Reading the interface of a minibinder with an acyl-CoA thioester hydrolase

Let us begin with a serine on the target, at the point where a short loop runs into a strand. Our starting binder, a helical miniprotein, reaches it with hydrogen bonds from both an aspartate and a tyrosine. The target is an acyl-CoA thioester hydrolase from Bacillaceae. All the structures and binding outcomes we will see come from a model, and none has been measured.

Here is the target: MDVKVRVAETDMLGHVNNSSYFIYMEETRLDFLQKLGMEVHSDDYMIVLASAKCDFVRQGYYGQTLEINTIVKRIGRTSFTLVNEISDKESGDLIANGEVIIVYFDIAKQKPAELPESFKAPLQEHLDPA

And here is the starting binder: LNYYYAIKQFYRNAGSAPGLSEEELEERVESMIEKLKEEGDLEEMLNFFEGILEALKEDYEEMEDSYDASMYKAVISFLEQLIKQLKEEIQ

Here is the predicted structure of the unmutated complex.
């Protein structure tokens, strides 16, 4: 997913605010999961963001186009881990690297539940051979 | 479940922080409890967090020793302290 950096997402020097990277990762994550067949808003389940971090490797700048790639790092029974690699699309330089833990939550049961096979199988296709 | 987005910021930081001191962990948990008390039913929130903690601990215990579980460890520690303090608030 590509994101063009806007002035509102930067400080007075044109550097991307650290908080903006979390917004980019959230939008990319939702797009990725939707393409795997997971509904963003469902009456049956929720995706709970249990933890998130971002390592800032290089400065991002106003006017850059950032390329954001999603990698499945781990698939557990009820949780999974995604990595987002954020690069400058033009140079290929790594800008930031994010990681999130996501828990599958069953609305009817009001608790986490095992990832359904219809969701787990597509996640496995994107699993990083570590 | 209006609290998911308000809590998300704490979860985002828990995994990225180098090991928090016991005092720093307590301060984050206390701040979160104050927000939760403003918003509603502490028992429903406790049940939610207990469920999340159980799920994360189960997946953590099945990880290979070589896997970097630092994010799981951090959020589990935060949830254990949060749940402990929520139980004290309800009593």
């Amino acid at each position: 997913m590509d994101v063009k950096v806007r002035v509102a997402e930067t400080d007075m020097l044109g550097h991307v605010n650290n908080s903006s990277y979390f917004i980019y990762m959230e939008e990319t994550r939702l797009d990725f999961l939707q393409k795997l067949g997971m509904e963003v808003h469902s009456d049956d389940y929720m995706i709970v963001l249990a933890s998130a971090k971002c390592d800032f490797v290089r400065q991002g700048y106003y006017g850059q186009t950032l390329e954001i790639n999603t990698i499945v790092k781990r698939i557990g029974r009820t949780s999974f881990t995604l990595v987002n690699e954020i690069s400058d699309k033009e140079s290929g330089d790594l800008i930031a690297n994010g990681e999130v833990i996501i828990v599958y939550f069953d609305i009817a049961k009001q608790k986490p539940a095992e990832l359904p096979e219809s969701f787990k199988a597509p996640l496995q296709e994107h699993l990083d051979p570590a | 479940l209006n609290y998911y987005y308000a809590i998300k910021q704490f979860y985002r930081n828990a995994g990225s922080a180098p090991g928090l001191s016991e005092e720093e962990l307590e301060e984050r948990v206390e701040s979160m409890i104050e927000k939760l008390k403003e918003e509603g039913d502490l028992e429903e929130m406790l049940n939610f967090f207990e469920g999340i903690l159980e799920a994360l601990k189960e997946d953590y215990e099945e990880m290979e020793d070589s896997y970097d579980a630092s994010m799981y460890k951090a959020v589990i520690s935060f949830l254990e302290q949060l749940i402990k303090q929520l139980k004290e608030e309800i009593q």

The serine is target S79. Each trial makes replacements in the parent, meaning the best binder so far.

Trial 1 is Y11->L/E62->Q. In helix 1, Y11 rests on target L49 and A50, while E62 in helix 3 grazes target R74. With these replacements, predicted binding holds about steady. The leucine meets target L49 and S51, and the glutamine still grazes R74, so neither ring nor charge looks essential. The parent stays.

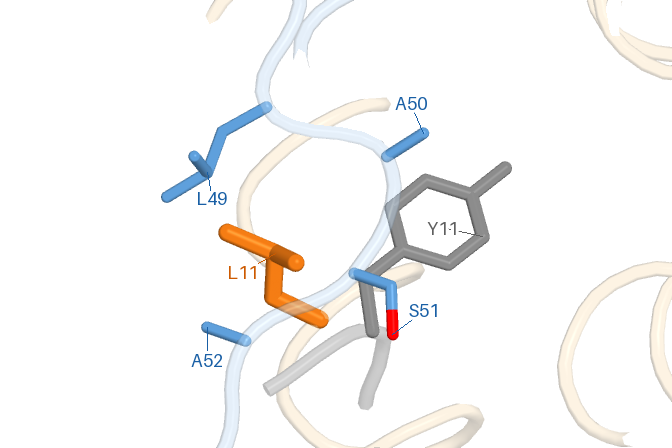
Y11->L beside target L49, A50 and S51, with the old side chain gray, the new one orange and target residues blue. Dashes in these pictures mark polar contacts in a single prediction; the description keeps to bonds found in a majority of the models.

Trial 2, Y11->Q/G51->A, revisits that tyrosine and changes a helix 3 glycine that skims target P112. Computationally, this binder performs comparably to the parent, which we keep. The glutamine holds target L49 and the alanine reaches target K111. Position 11 appears to accept polar side chains too.

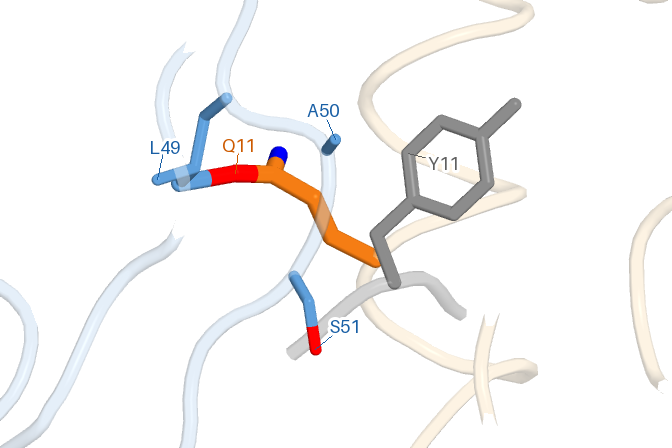
Y11->Q beside target L49, A50 and S51.

Trial 3 is F10->L/M71->H. F10 has no steady partner, whereas M71 in helix 4 lies across target S51, A52, K53, E99 and I101. If we introduce both, binding is predicted to improve, and this becomes the parent. The leucine settles on target A50. The histidine keeps methionine's contacts and adds hydrogen bonds to target S51 and E99, plausibly suiting this partly polar patch. Binder Y3 also gains contacts with target M46, F105 and Q110. We cannot credit either replacement alone.

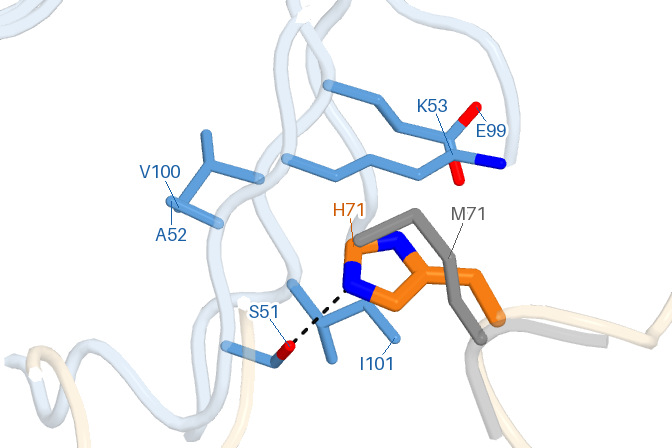
M71->H among target S51, A52, K53, E99 and I101.

Trial 4 is I52->W/Y67->D. I52 sits against target V48 and V103, and the loop residue Y67 against target K73 and R74. Modelled binding is severely impaired, and no reliable complex emerges. Tryptophan may be too large for the space by the valines, and aspartate gives up the ring's packing surface.

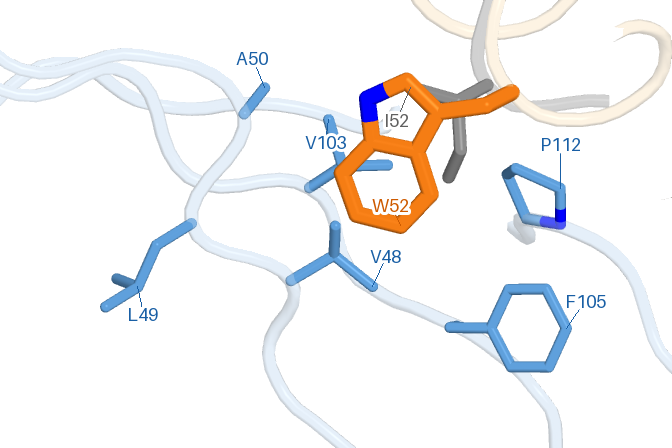
I52->W near target V48 and V103, with the variant laid onto the parent's pose.

Trial 5, G51->S/D68->V, changes the glycine by target P112 and a loop aspartate that brushes target K73. The pair seems to leave predicted affinity intact, and the parent stands. The serine touches target K111 and P112, and the valine target R74 and T81. Binder Y67, however, trades K73 and R74 for target K53, so gains and losses may cancel.

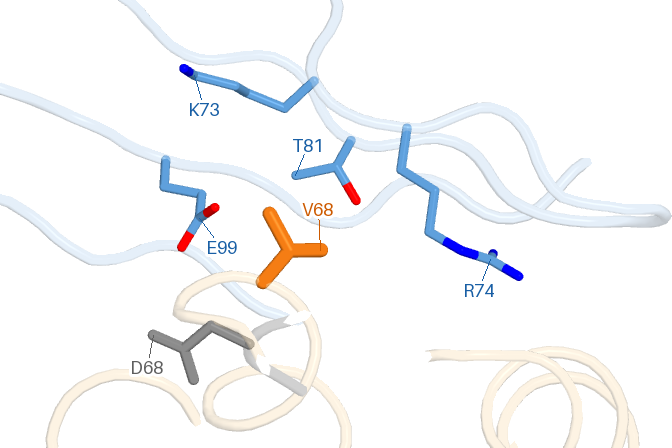
D68->V near target K73, R74 and T81, with the parent laid onto the new pose.

Trial 6 is L10->F/S16->G, both in helix 1. L10 touches target A50, and S16 has no regular contact. Applying these should weaken binding in the model. The glycine makes a backbone hydrogen bond to target A52, but phenylalanine loses A50. That loss may matter, as may glycine's poor support for a helix.

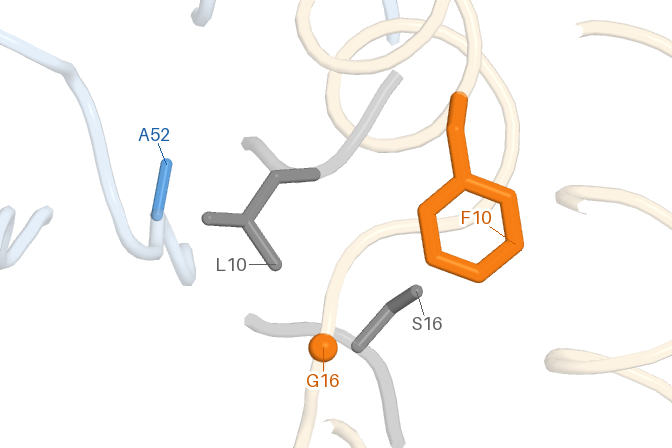
L10->F and S16->G near target A52, with the parent laid onto the new pose.

Trial 7, Y4->S/L10->W, changes the same leucine and a helix 1 tyrosine now without a steady partner. Computationally, the result compares unfavorably with the parent. The serine touches nothing consistently, and tryptophan keeps target A50, but binder V75 loses it, as it does in trial 6. Perhaps a ring at position 10 disturbs its neighbors.

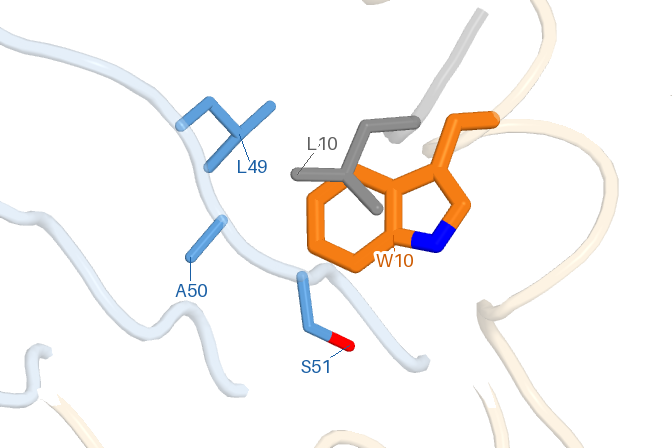
L10->W beside target L49, A50 and S51.

Trial 8 is A14->L/V75->L. Target A50 and S51 are brushed by A14 from helix 1 and pressed by V75 from helix 4. If both become leucine, binding is expected to weaken. L14 only grazes target S51 and A52, and L75 keeps the same partners. The contacts explain little, though crowding is possible.

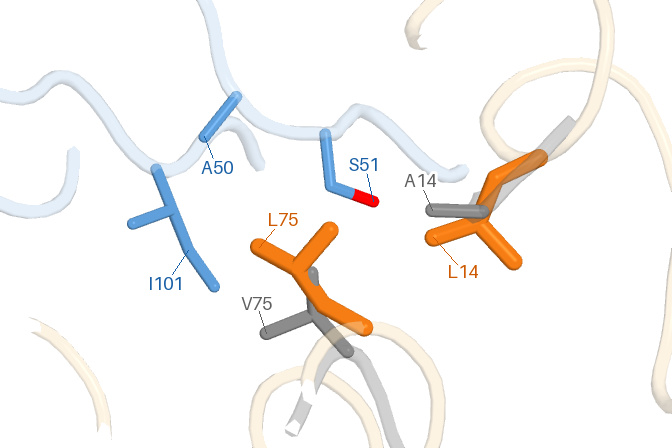
V75->L and A14->L around target A50, S51 and I101.

Trial 9 is Y11->L/D59->T. Y11 now touches target L49 and A52. D59, in helix 3, hydrogen bonds to the backbone of target R77, T78 and S79, and to the latter two side chains. Predicted binding is badly impaired. The pose shifts, and of those bonds threonine keeps only one to S79. Since Y11->L is tolerated in trial 1, suspicion falls on losing the carboxylate, which can accept several hydrogen bonds at once.

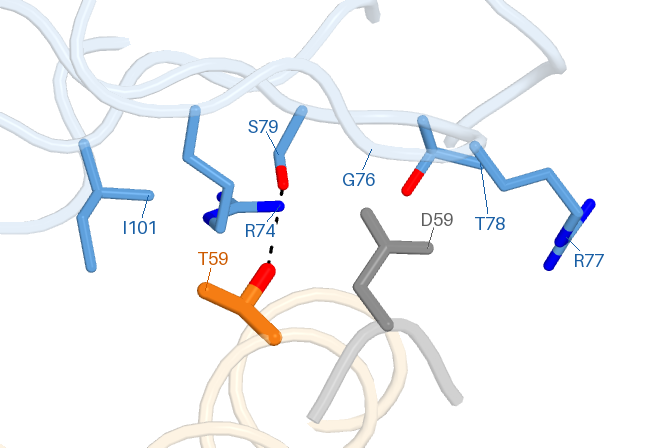
D59->T beside target R74, G76, R77, T78 and S79.

Trial 10 is S70->E/H71->Y, in helix 4. S70 skims target K53, and H71 bonds to target S51 and E99. This seems to diminish computed affinity sharply. The glutamate finds no partner, the tyrosine loses the E99 bond, and binder D59 loses part of its grip on the loop. The larger ring may be nudging the binder out of place.

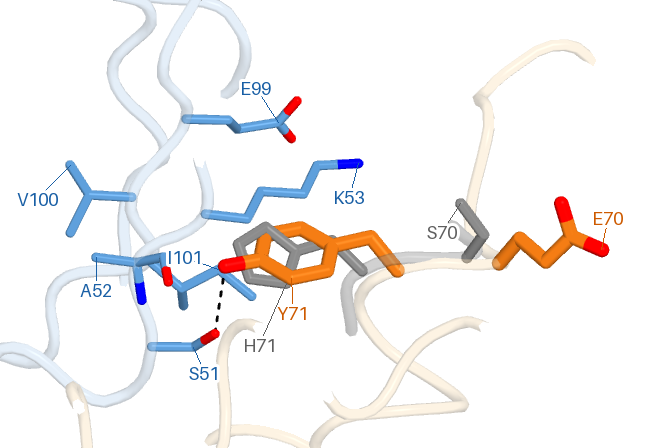
H71->Y and S70->E near target S51, K53, E99 and I101.

Trial 11 is A55->V/L56->P, where the old helix 3 residues touch target P112 and V103 respectively. When these are applied, modelled binding weakens drastically, leaving no trustworthy pose. Proline lacks the backbone hydrogen a helix needs and is the likelier cause, though valine may contribute.

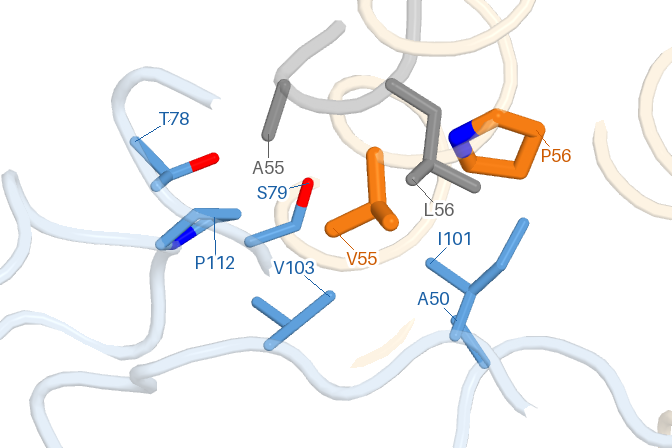
A55->V and L56->P near target V103 and P112.

Trial 12 is Y3->E/Y72->Q. Y3 in helix 1 covers target M46 and F105 and bonds to Q110. Y72 in helix 4 covers target I101 and bonds to S79. Computationally, this binder fares far worse than the parent, with no dependable placement. Each tyrosine combines greasy packing with hydrogen bonding, which these polar replacements probably cannot match.

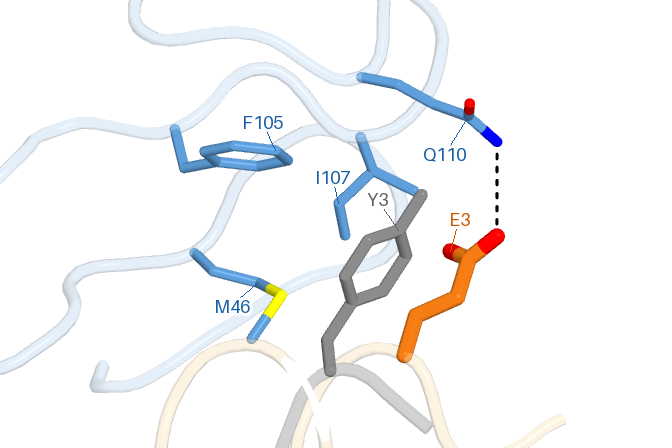
Y3->E near target M46, F105 and Q110.

Trial 13, L56->S/Y67->A, changes the leucine on target V103 and the tyrosine on target K73 and R74. If we introduce these, predicted binding drops steeply. Neither small side chain keeps a steady contact, and the binder shifts, presumably for want of packing surface.

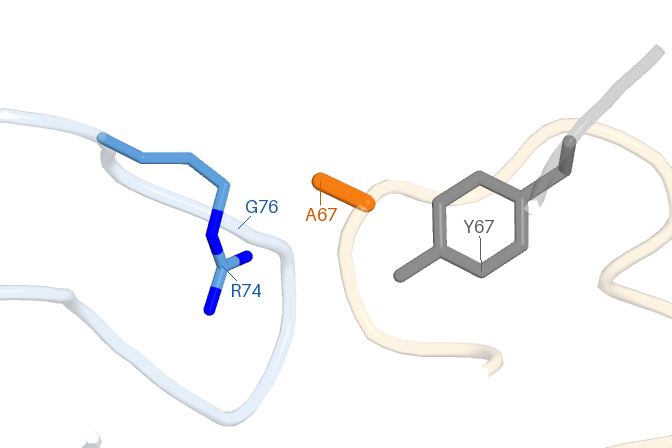
Y67->A near target R74 and G76, with the parent laid onto the new pose.

Trial 14, L56->I/E58->Y, takes that leucine again, along with a helix 3 glutamate salt-bridged to target R77. Modelled binding is essentially preserved, and we keep the parent. Isoleucine still meets target V103, and tyrosine lies against R77. Apparently a similar hydrophobe serves at 56, and packing can stand in for the salt bridge.

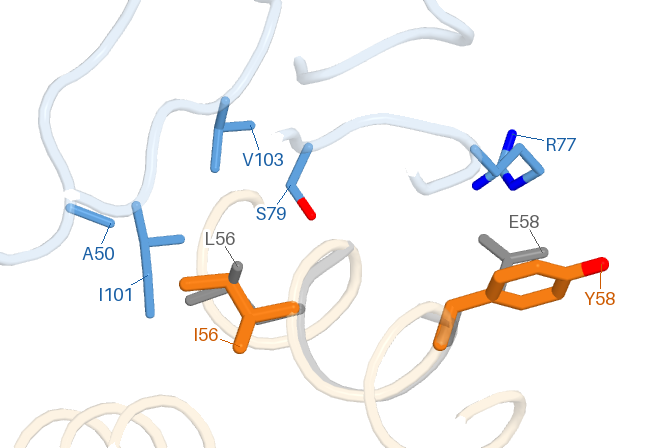
L56->I and E58->Y near target V103 and R77.

Trial 15 is A55->Y/H71->R, changing the alanine on target P112 and the histidine between target S51 and E99. These seem to cut predicted affinity severely, and no convincing complex forms. Both newcomers are much bigger and may not fit, and arginine could also be repelled by target K53.

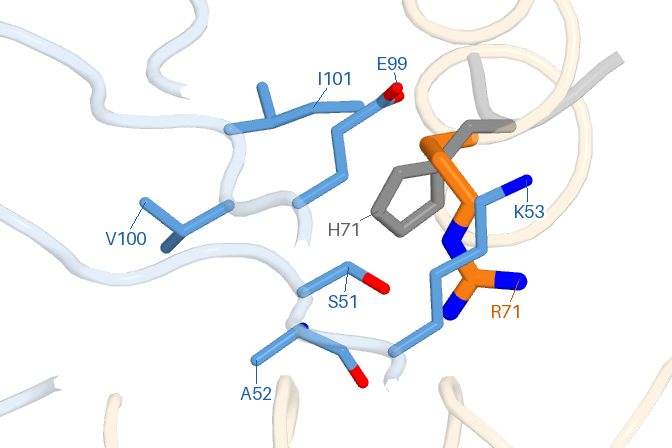
H71->R near target S51, K53 and E99, with the variant laid onto the parent's pose.

Trial 16, L10->F/H71->L, changes the leucine on target A50 and that same histidine. With both applied, binding should weaken in the model. Phenylalanine again has no steady contact. L71 packs on much the same patch but cannot form histidine's hydrogen bonds, and either loss could be responsible.

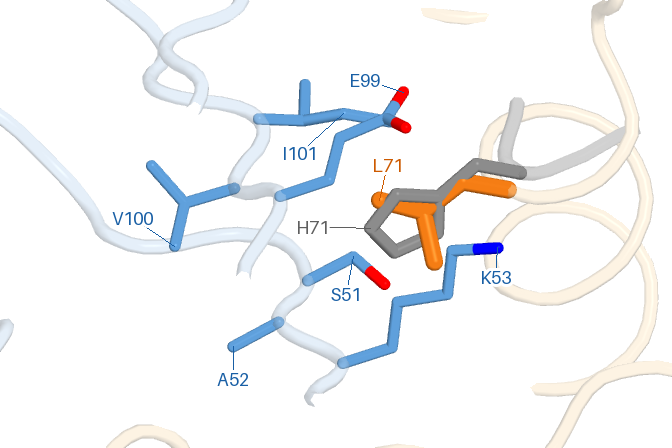
H71->L among target S51, K53, E99, V100 and I101.

Trial 17 is A14->S/P18->Q. A14 lightly touches target A50 and S51, and the loop residue P18 has no steady contact. Computationally, this binder compares favorably with the parent and replaces it. The serine hydrogen bonds to target S51 and the backbone of A50, while the glutamine just brushes target K53. A small hydroxyl seems to suit this spot, although its effect is not isolated.

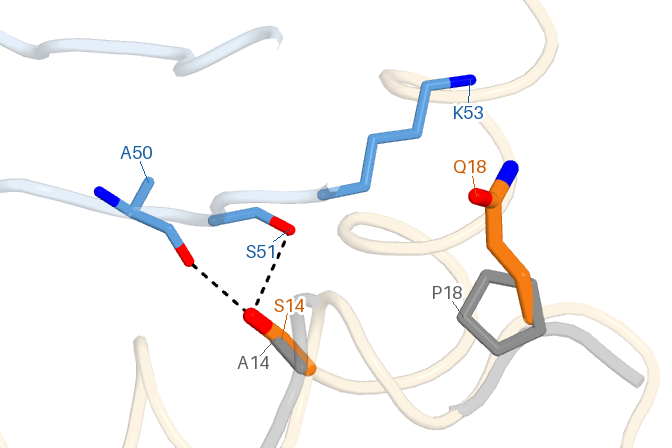
A14->S and P18->Q near target A50, S51 and K53.

That is our best design, carrying F10->L/A14->S/P18->Q/M71->H. It is predicted to bind better than the start, with a confidently modelled interface.

Here is its sequence: LNYYYAIKQLYRNSGSAQGLSEEELEERVESMIEKLKEEGDLEEMLNFFEGILEALKEDYEEMEDSYDASHYKAVISFLEQLIKQLKEEIQ

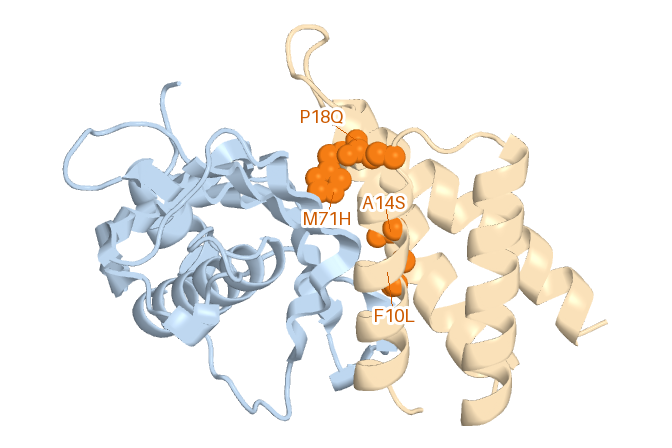
The final complex, with the target pale blue, the binder pale orange and side chains that differ from the start as orange spheres.

So what does this target want, remembering that our replacements come in pairs? The predictions favor a binder aspartate at 59 to grip the target from R77 to S79. Around target A50, S51 and E99, they favor histidine at 71, serine at 14, leucine at 10 and valine at 75. Over target V48, V103 and F105, the best design keeps F48, I52 and a leucine at 56, where isoleucine also serves. Alanine at 55 fits against target P112, and tyrosines at 3, 67 and 72 supply broad packing. Binder positions 11, 51, 58, 62 and 68 look more forgiving.

The predictions argue against rings at 10, added bulk at 14, 52, 55, 71 or 75, proline within helix 3, and stripping away the side chains that cover the target's hydrophobic surface.